Side-chain edits in a minibinder against magnesium-dependent phosphatase 1

A site made mostly of loops, where aromatic rings lie among acidic and basic side chains, poses a mixed chemical problem: a binder must cover nonpolar surface while compensating the polar groups it removes from water. Magnesium-dependent phosphatase 1 presents such a site to an 81-residue helical minibinder. All structures and binding changes described here are computed predictions, not experimental observations.

Target sequence: MAPLPKLAVFDLDYTLWPFWVDTHVDPPFHKSSDGTVRDRRGQNIRLYPEVPEVLERLRSLGVPVAAASRTGEIEGANQLLELFDLVKYFGHREIYPGSKVAHFERLHHKTGVPFSQMVFFDDEERNIIDVGKLGVSCIHVQNGMNLQTLTQGLETFAKAQAGR

Starting binder: EEDEEDEIDEADVLGLTPEEARRFAKRLVRRIFRIMERARRNGASEEREARFERLARRAHRAIYDNDLHELAAVLREANRQ

In silico complex, binder last:
């Protein structure tokens, strides 16, 4: 059986949903009577379609999940996680401005998980480089999270473990 | 009705405060996406759409970097569209 990470960490913008929460949309958000999530201007807000299944797959594998986001739209980001019923998947949410290295140092402190036992999914190459220097297995997400990207990321993590 | 975000010439971008730059960058990102959506409806190539996406990402990164020169460059490119 291939080794699994002890923590899977996700960016939010362009990783779970196809926008920047601090620019494209106008918080606060709400769930409309038709069940859709909307911003203050009525814009329909959606996740990448396979995101709930990706998170459920990790839960069924027993892999804890965390969020790491550099957004300054902290309240709005957390509200979206609530409205999409995703909060139950995240043991930790590190959502605030700054270098993502700081987010990961706090995750390490709070969880005790070594960086080499983490996998990280982010659309922004700068974050991949910075966090990768810590020894985290980093996956550059190009079209949002889906099951294929998750599978490839877990395989990459497992290969990295073999070389350690 | 207050309009604190008057049209800003690219030369004036370099004088923005960090807060002004963040507001302007958000507006610029939205403008670029509107241009991209119009181009897509009019049959723009995948290459053209990718160019707009990269341009918007440059503006968004400028928010985090406080990079006024980059923001001005993005505005100049957006104006050529």
């Amino acid at each position: 059986m291939a080794p699994l990470p002890k923590l899977a960490v996700f960016d939010l913008d362009y990783t779970l949903w196809p926008f920047w929460v601090d620019t494209h949309v106008d918080p606060p958000f709400h769930k409309s009577s038709d069940g859709t999530v909307r911003d203050r201007r009525g814009q329909n807000i959606r996740l990448y379609p396979e995101v709930p299944e990706v998170l459920e797959r990790l839960r069924s594998l027993g892999v804890p999940v965390a969020a790491a986001s550099r957004t300054g739209e902290i309240e709005g980001a957390n509200q979206l996680l609530e409205l999409f019923d995703l909060v139950k998947y995240f043991g930790h949410r590190e959502i605030y401005p700054g270098s993502k290295v700081a987010h990961f140092e706090r995750l390490h402190h709070k969880t005790g998980v070594p960086f080499s036992q983490m996998v990280f999914f982010d659309d922004e190459e700068r974050n991949i480089i910075d966090v990768g220097k810590l020894g985290v297995s980093c996956i550059h997400v190009q079209n949002g999270m889906n099951l294929q990207t998750l599978t490839q990321g877990l395989e990459t993590f497992a290969k990295a473990q073999a070389g350690r | 009705e207050e309009d604190e975000e008057d049209e800003i010439d690219e030369a004036d971008v370099l004088g923005l405060t960090p807060e002004e730059a963040r507001r302007f960058a958000k507006r610029l990102v939205r403008r670029i996406f509107r241009i991209m959506e119009r181009a897509r409806r009019n049959g723009a190539s995948e290459e053209r759409e990718a160019r707009f996406e990269r341009l918007a990402r440059r503006a968004h990164r400028a928010i985090y970097d406080n990079d006024l020169h980059e923001l001005a460059a993005v505005l100049r490119e957006a104006n050529r569209q």

Target residues are identified as such throughout; all others belong to the binder. Initially, K26, V29, R30 and F33 on helix 2 meet the target's W20 to D26 stretch. On helix 3, A56, R57 and H60 surround target W20, while R57 and R61 reach nearby acids. In the following loop, Y64 meets target D22 and R70, and D65 pairs with target R126. Each trial modifies the baseline, meaning the best design so far.

In trial 1, with F33I + E49I, the predicted association with the target improves. On helix 2, F33 lies against target W20 and H24, whereas the smaller I33 lies against target T23 and H24. V29 and R30 also gain contact with target T23, and R30 exchanges its salt bridge to target D26 for a hydrogen bond to the backbone of target D22. Position 49, on helix 3, has no lasting contact before or after. Isoleucine may let helix 2 settle more closely on the loop, though neither edit is tested separately. Both enter the baseline.

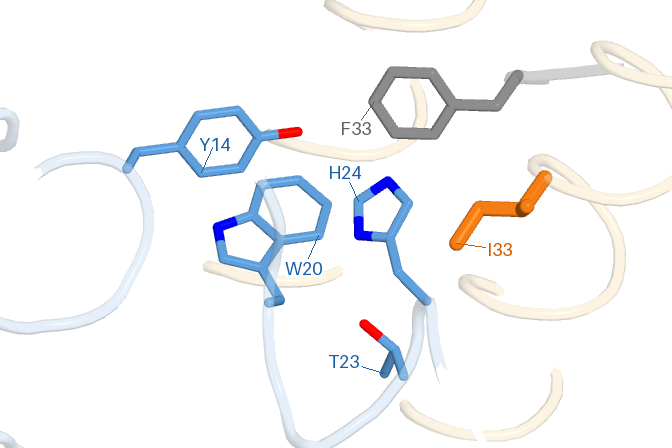
F33I with target Y14, W20, T23 and H24; close-ups show old side chains in gray, new ones in orange and target residues in blue. Throughout, dashed lines are the polar contacts of just the one model drawn; some don't hold up in repeat predictions, and the text doesn't count them.

In trial 2, the R57L + H60F variant is predicted to bind far less tightly than the baseline. Both original helix 3 residues rest on target W20 while making polar contacts: R57 forms salt bridges with target D123 and E124, and H60 hydrogen-bonds to target D22. Leucine and phenylalanine can supply neither polar interaction. That is a plausible cause, but the variant cannot be placed reliably on the target. The baseline stands.

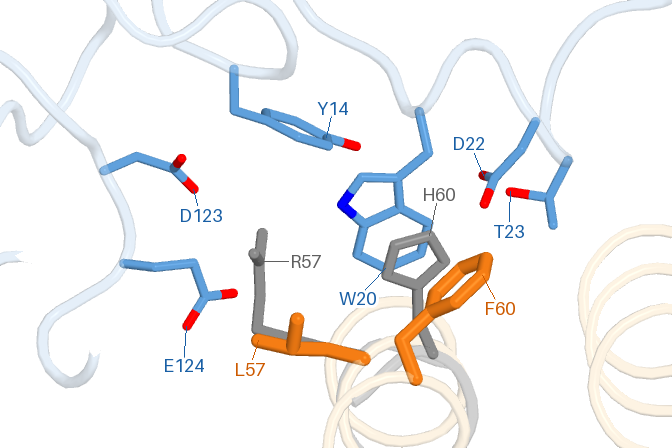
R57L + H60F laid onto the baseline pose, with target Y14, W20, D22, T23, D123 and E124.

Trial 3 gives the R57F + D65S variant, which is modelled to associate less readily than the baseline. F57 keeps contact with target W20 and adds target Y14, but gives up the salt bridges. Loop position 65 has no persistent partner in either design, while neighbouring Y64 leaves target R70 and hydrogen-bonds to the backbone of target G72. Added aromatic contact apparently does not repay the lost charge pairing, although D65S may contribute. Neither edit is kept.

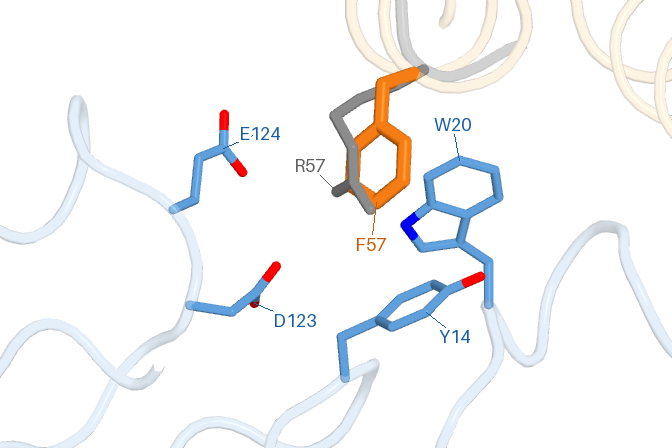
R57F with target Y14, W20, D123 and E124.

In trial 4, with V29E + R30N, the computed complex seems far more loosely bound. On baseline helix 2, V29 covers target W20 and T23, and R30 contacts target T23 and the backbone of target D22. No dependable arrangement emerges for the variant. Glutamate would bring a charge against the tryptophan, and asparagine may be too short to replace arginine. Both edits are dropped.

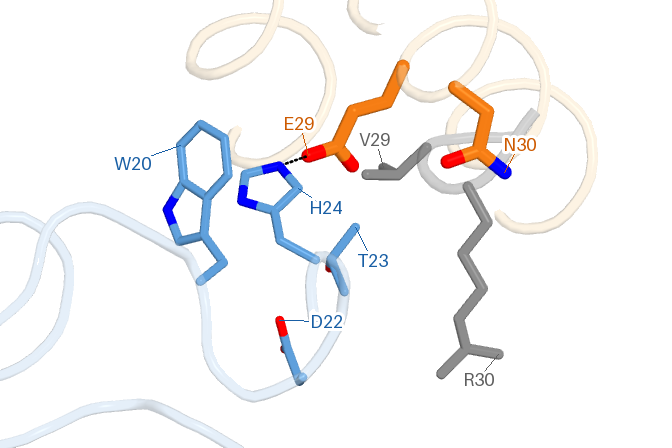
V29E + R30N with target W20, D22, T23 and H24.

In trial 5, A56V + Y64D makes the predicted interaction much weaker relative to the baseline. V56 touches target W20, as alanine does. Y64 hydrogen-bonds to target D22 and leans on target R70, whereas D64 pairs with target R126 but brings negative charge near target D22 and E124. The binder shifts: V29 leaves target W20, K26 and R30 pair with target D26, and R30 approaches the like-charged target R41. Repulsion and loss of the ring may outweigh the new salt bridges. The baseline is unchanged.

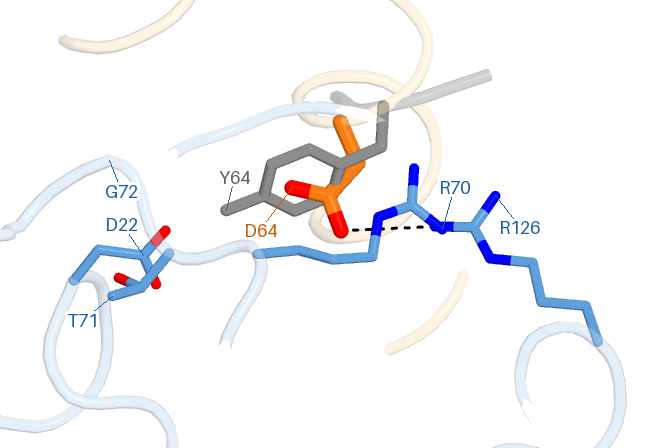
Y64D with target D22, R70, T71, G72 and R126.

For the R61F + Y64F variant of trial 6, we would expect much weaker binding than the baseline's. On helix 3, F61 lies against target E124 and R126, replacing the salt bridge from R61 to target E124. F64 still touches target R70 but lacks the hydroxyl that bonds to target D22. R30 also trades its bond to that residue's backbone for pairing with target D26. Nonpolar contact seems a poor substitute in this charged region, though the blame cannot be divided. Neither edit is retained.

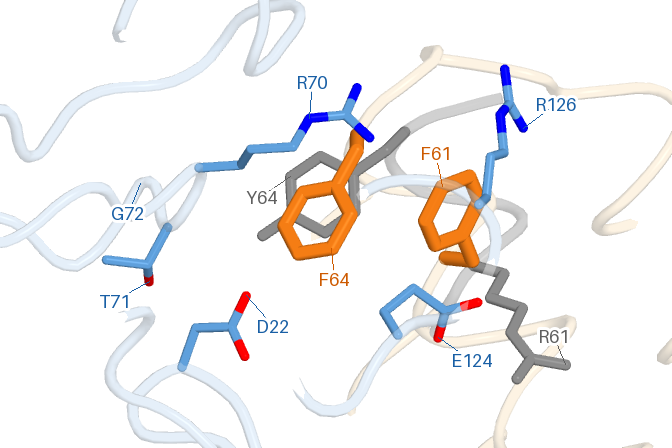
R61F + Y64F with target D22, R70, T71, G72, E124 and R126.

In trial 7, with I33Q + H60F + D65Q, the modelled association deteriorates sharply. The variant's position is uncertain, so only the old contacts offer guidance. Glutamine puts a polar group where I33 covers target T23 and H24, and phenylalanine cannot reproduce the hydrogen bond from H60 to target D22. D65 has no stable contact in this baseline. The recurrence of H60F casts suspicion on that edit without isolating it. All three are discarded.

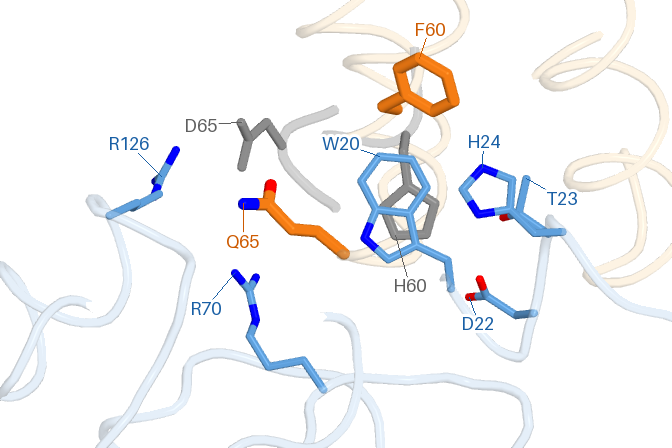
H60F + D65Q with target W20, D22, T23, H24, R70 and R126.

In trial 8, the K26R + H60W variant is expected to bind far less tightly than the baseline. K26, on helix 2, only grazes target D22 and T23, and arginine preserves its charge. The likelier difficulty is fitting tryptophan where H60 sits against target W20 and D22, although there is no trustworthy model of the complex to confirm crowding. The edits are set aside.

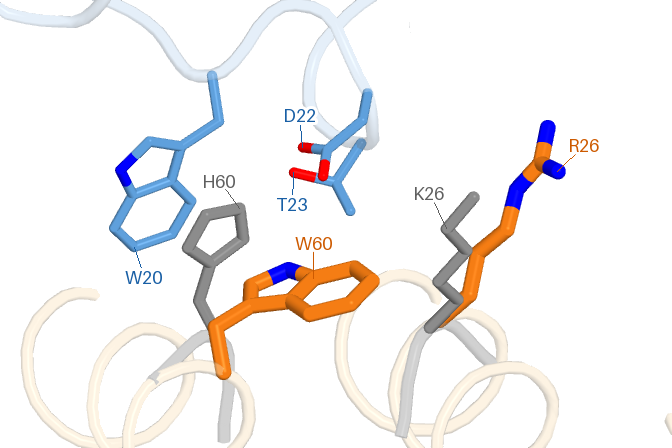
K26R + H60W laid onto the baseline pose, with target W20, D22 and T23.

Trial 9 gives the R57M + R61Y variant, which is predicted to associate much less readily than the baseline. Together these edits remove the positive charges that helix 3 presents to target D123 and E124. The new contacts cannot be assigned with confidence, but the result fits a need for charge pairing at this acidic patch. The baseline keeps both arginines.

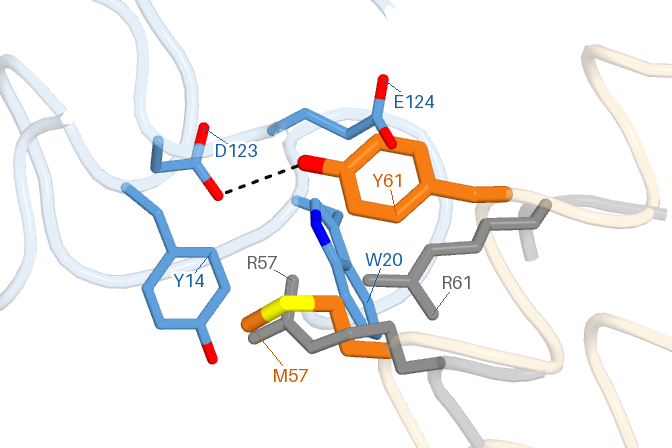
R57M + R61Y with target Y14, W20, D123 and E124.

In trial 10, with A56L + R61E, the modelled complex seems much more loosely bound. L56 maintains contact with target W20, while E61 turns the salt bridge with target E124 into an encounter between like charges. On helix 2, V29 and R30 lose contact with target T23. Repulsion is a natural explanation, but the bulkier leucine could also disturb the fit. Neither edit goes forward.

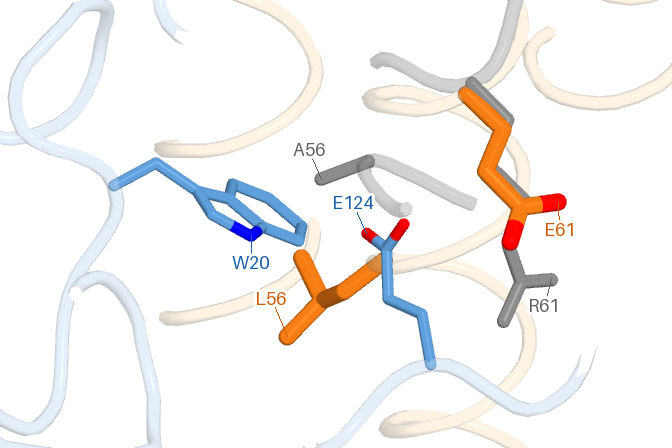
A56L + R61E with target W20 and E124.

In trial 11, R57N + H60Y makes the computed interaction far weaker relative to the baseline. Asparagine lacks the reach and charge with which R57 engages target D123 and E124. Tyrosine can donate a hydrogen bond, but its hydroxyl lies farther out than histidine's nitrogens and may miss target D22. These remain inferences because the variant's binding geometry is unresolved. The baseline stays.

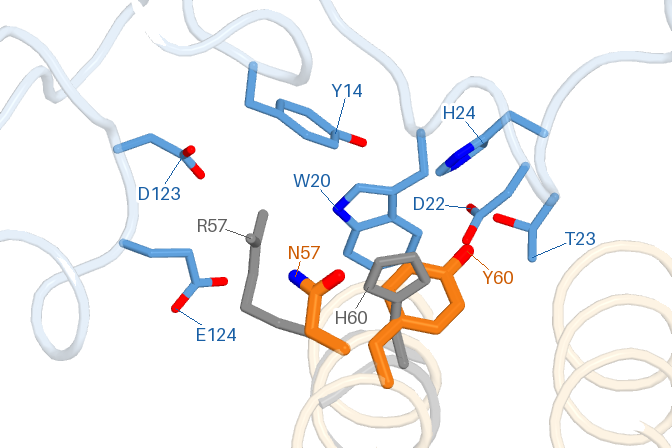
R57N + H60Y laid onto the baseline pose, with target Y14, W20, D22, T23, H24, D123 and E124.

For the K26L + M36K variant of trial 12, we would expect stronger binding than the baseline's. Where K26 merely brushes target D22 and T23, L26 settles against target D22. Position 36, also on helix 2, has no sustained contact in either form. A compact leucine may fit this edge better than a flexible lysine, even beside an acid, though M36K could help indirectly. Both edits join the baseline.

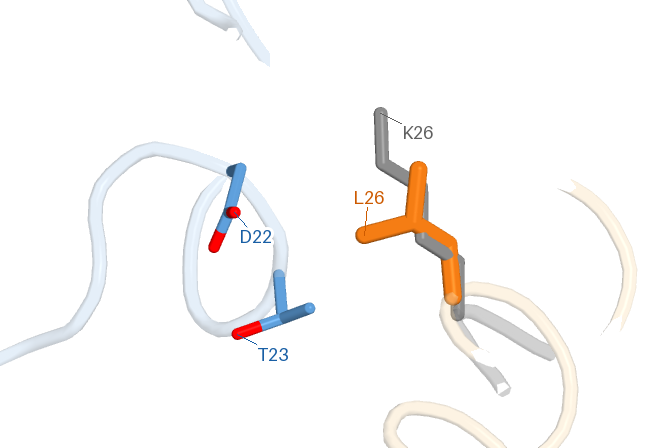
K26L with target D22 and T23.

In trial 13, with A59G + H69E, the predicted association seems to hold at about the baseline level. Neither position 59 on helix 3 nor position 69 on helix 4 engages the target consistently, before or after, which fits the lack of a clear effect. The edits are not adopted.

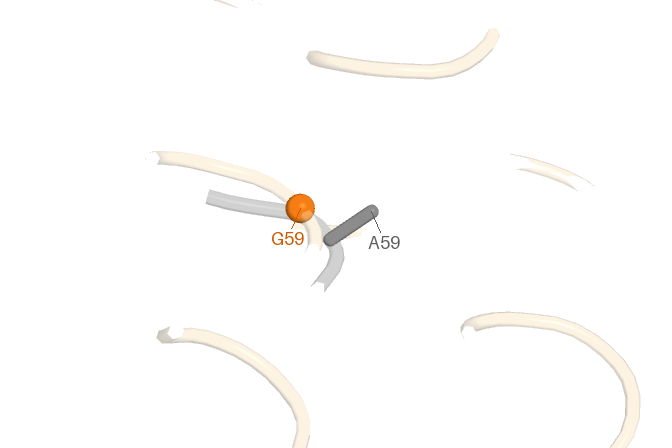
A59G, with no target residue near enough to draw.

In trial 14, the R40E + A59G + A62V variant is predicted to bind more tightly than the baseline. Position 40 on helix 2 and positions 59 and 62 on helix 3 make no lasting target contact in either design, so their own contacts do not explain the gain. Elsewhere, I33 reaches target W20, and Y64 moves from target R70 to lie against target G72 and hydrogen-bond to its backbone. The helices may be adjusting subtly, but no single edit can be credited. All three enter the baseline.

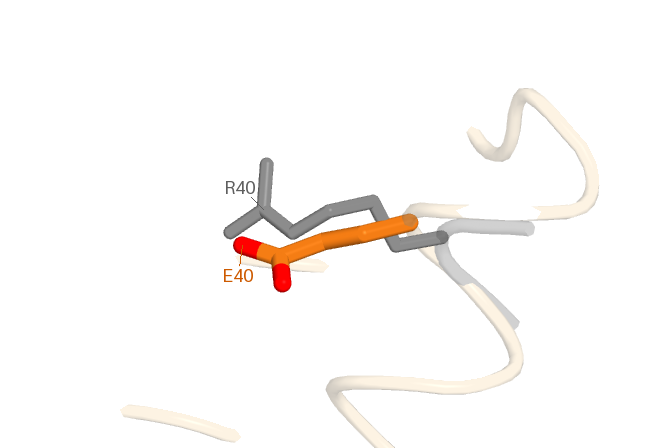
R40E, with no target residue near enough to draw.

Trial 15 gives the I33T + D65E variant, which is modelled to associate far less readily than the baseline. I33 now spans target W20, T23 and H24, but the smaller, more polar T33 reaches only the histidine. D65 in this baseline pairs with target R70 and R126, whereas E65 keeps only the latter. Y64 also loses its packing against target T71, G72 and P97. Reduced coverage in both regions may explain the decline, despite new polar contacts from R57 to target E124 and from the Y64 backbone to target R70. Neither edit is kept.

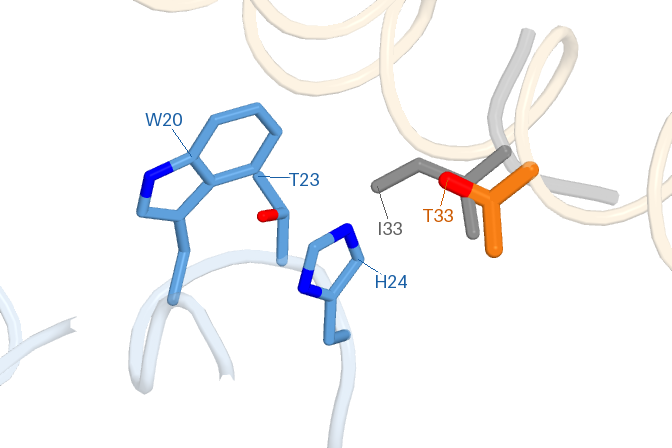
I33T with target W20, T23 and H24.

The best design overall comes from trial 14. It carries K26L + F33I + M36K + R40E + E49I + A59G + A62V, has a confidently modelled interface, and is predicted to bind far better than the start.

Final binder: EEDEEDEIDEADVLGLTPEEARRFALRLVRRIIRIKERAERNGASEERIARFERLARRGHRVIYDNDLHELAAVLREANRQ

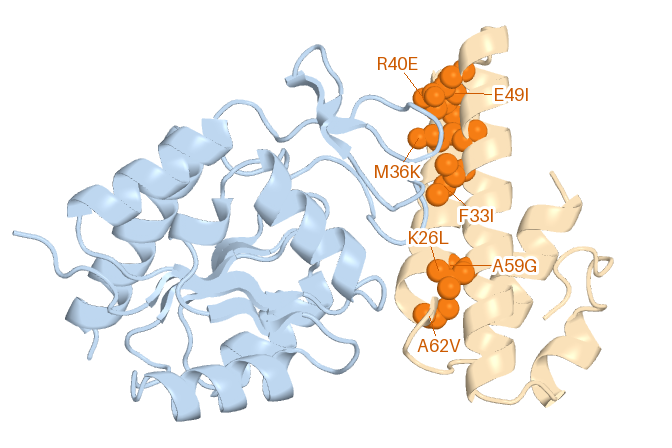
The whole final complex, with the target in pale blue, the binder in pale orange and side chains that differ from the start as orange spheres.

Against this target, the predictions favor compact nonpolar side chains over the loop bearing target W20, D22, T23 and H24: leucine at binder position 26, valine at 29, isoleucine at 33 and alanine at 56. Around these they favor specific polar partners. R30 bonds to the backbone of target D22, while H60 and Y64 each combine ring packing with a hydrogen bond to that aspartate. R57 both covers target W20 and pairs with target D123, and D65 complements target R70 and R126. Arginine also appears preferable at 61, where it pairs with target E124 in earlier baselines, although its final contact is a backbone hydrogen bond to target R126.

Because every trial combines edits, these individual preferences are inferred. The predictions favor keeping the polar network intact while varying the packing on helix 2 and positions outside the interface. They disfavor neutralizing R57 or R61, enlarging H60, putting polar residues at 29 or 33, and placing acids at 61 or 64, beside the target's own carboxylates.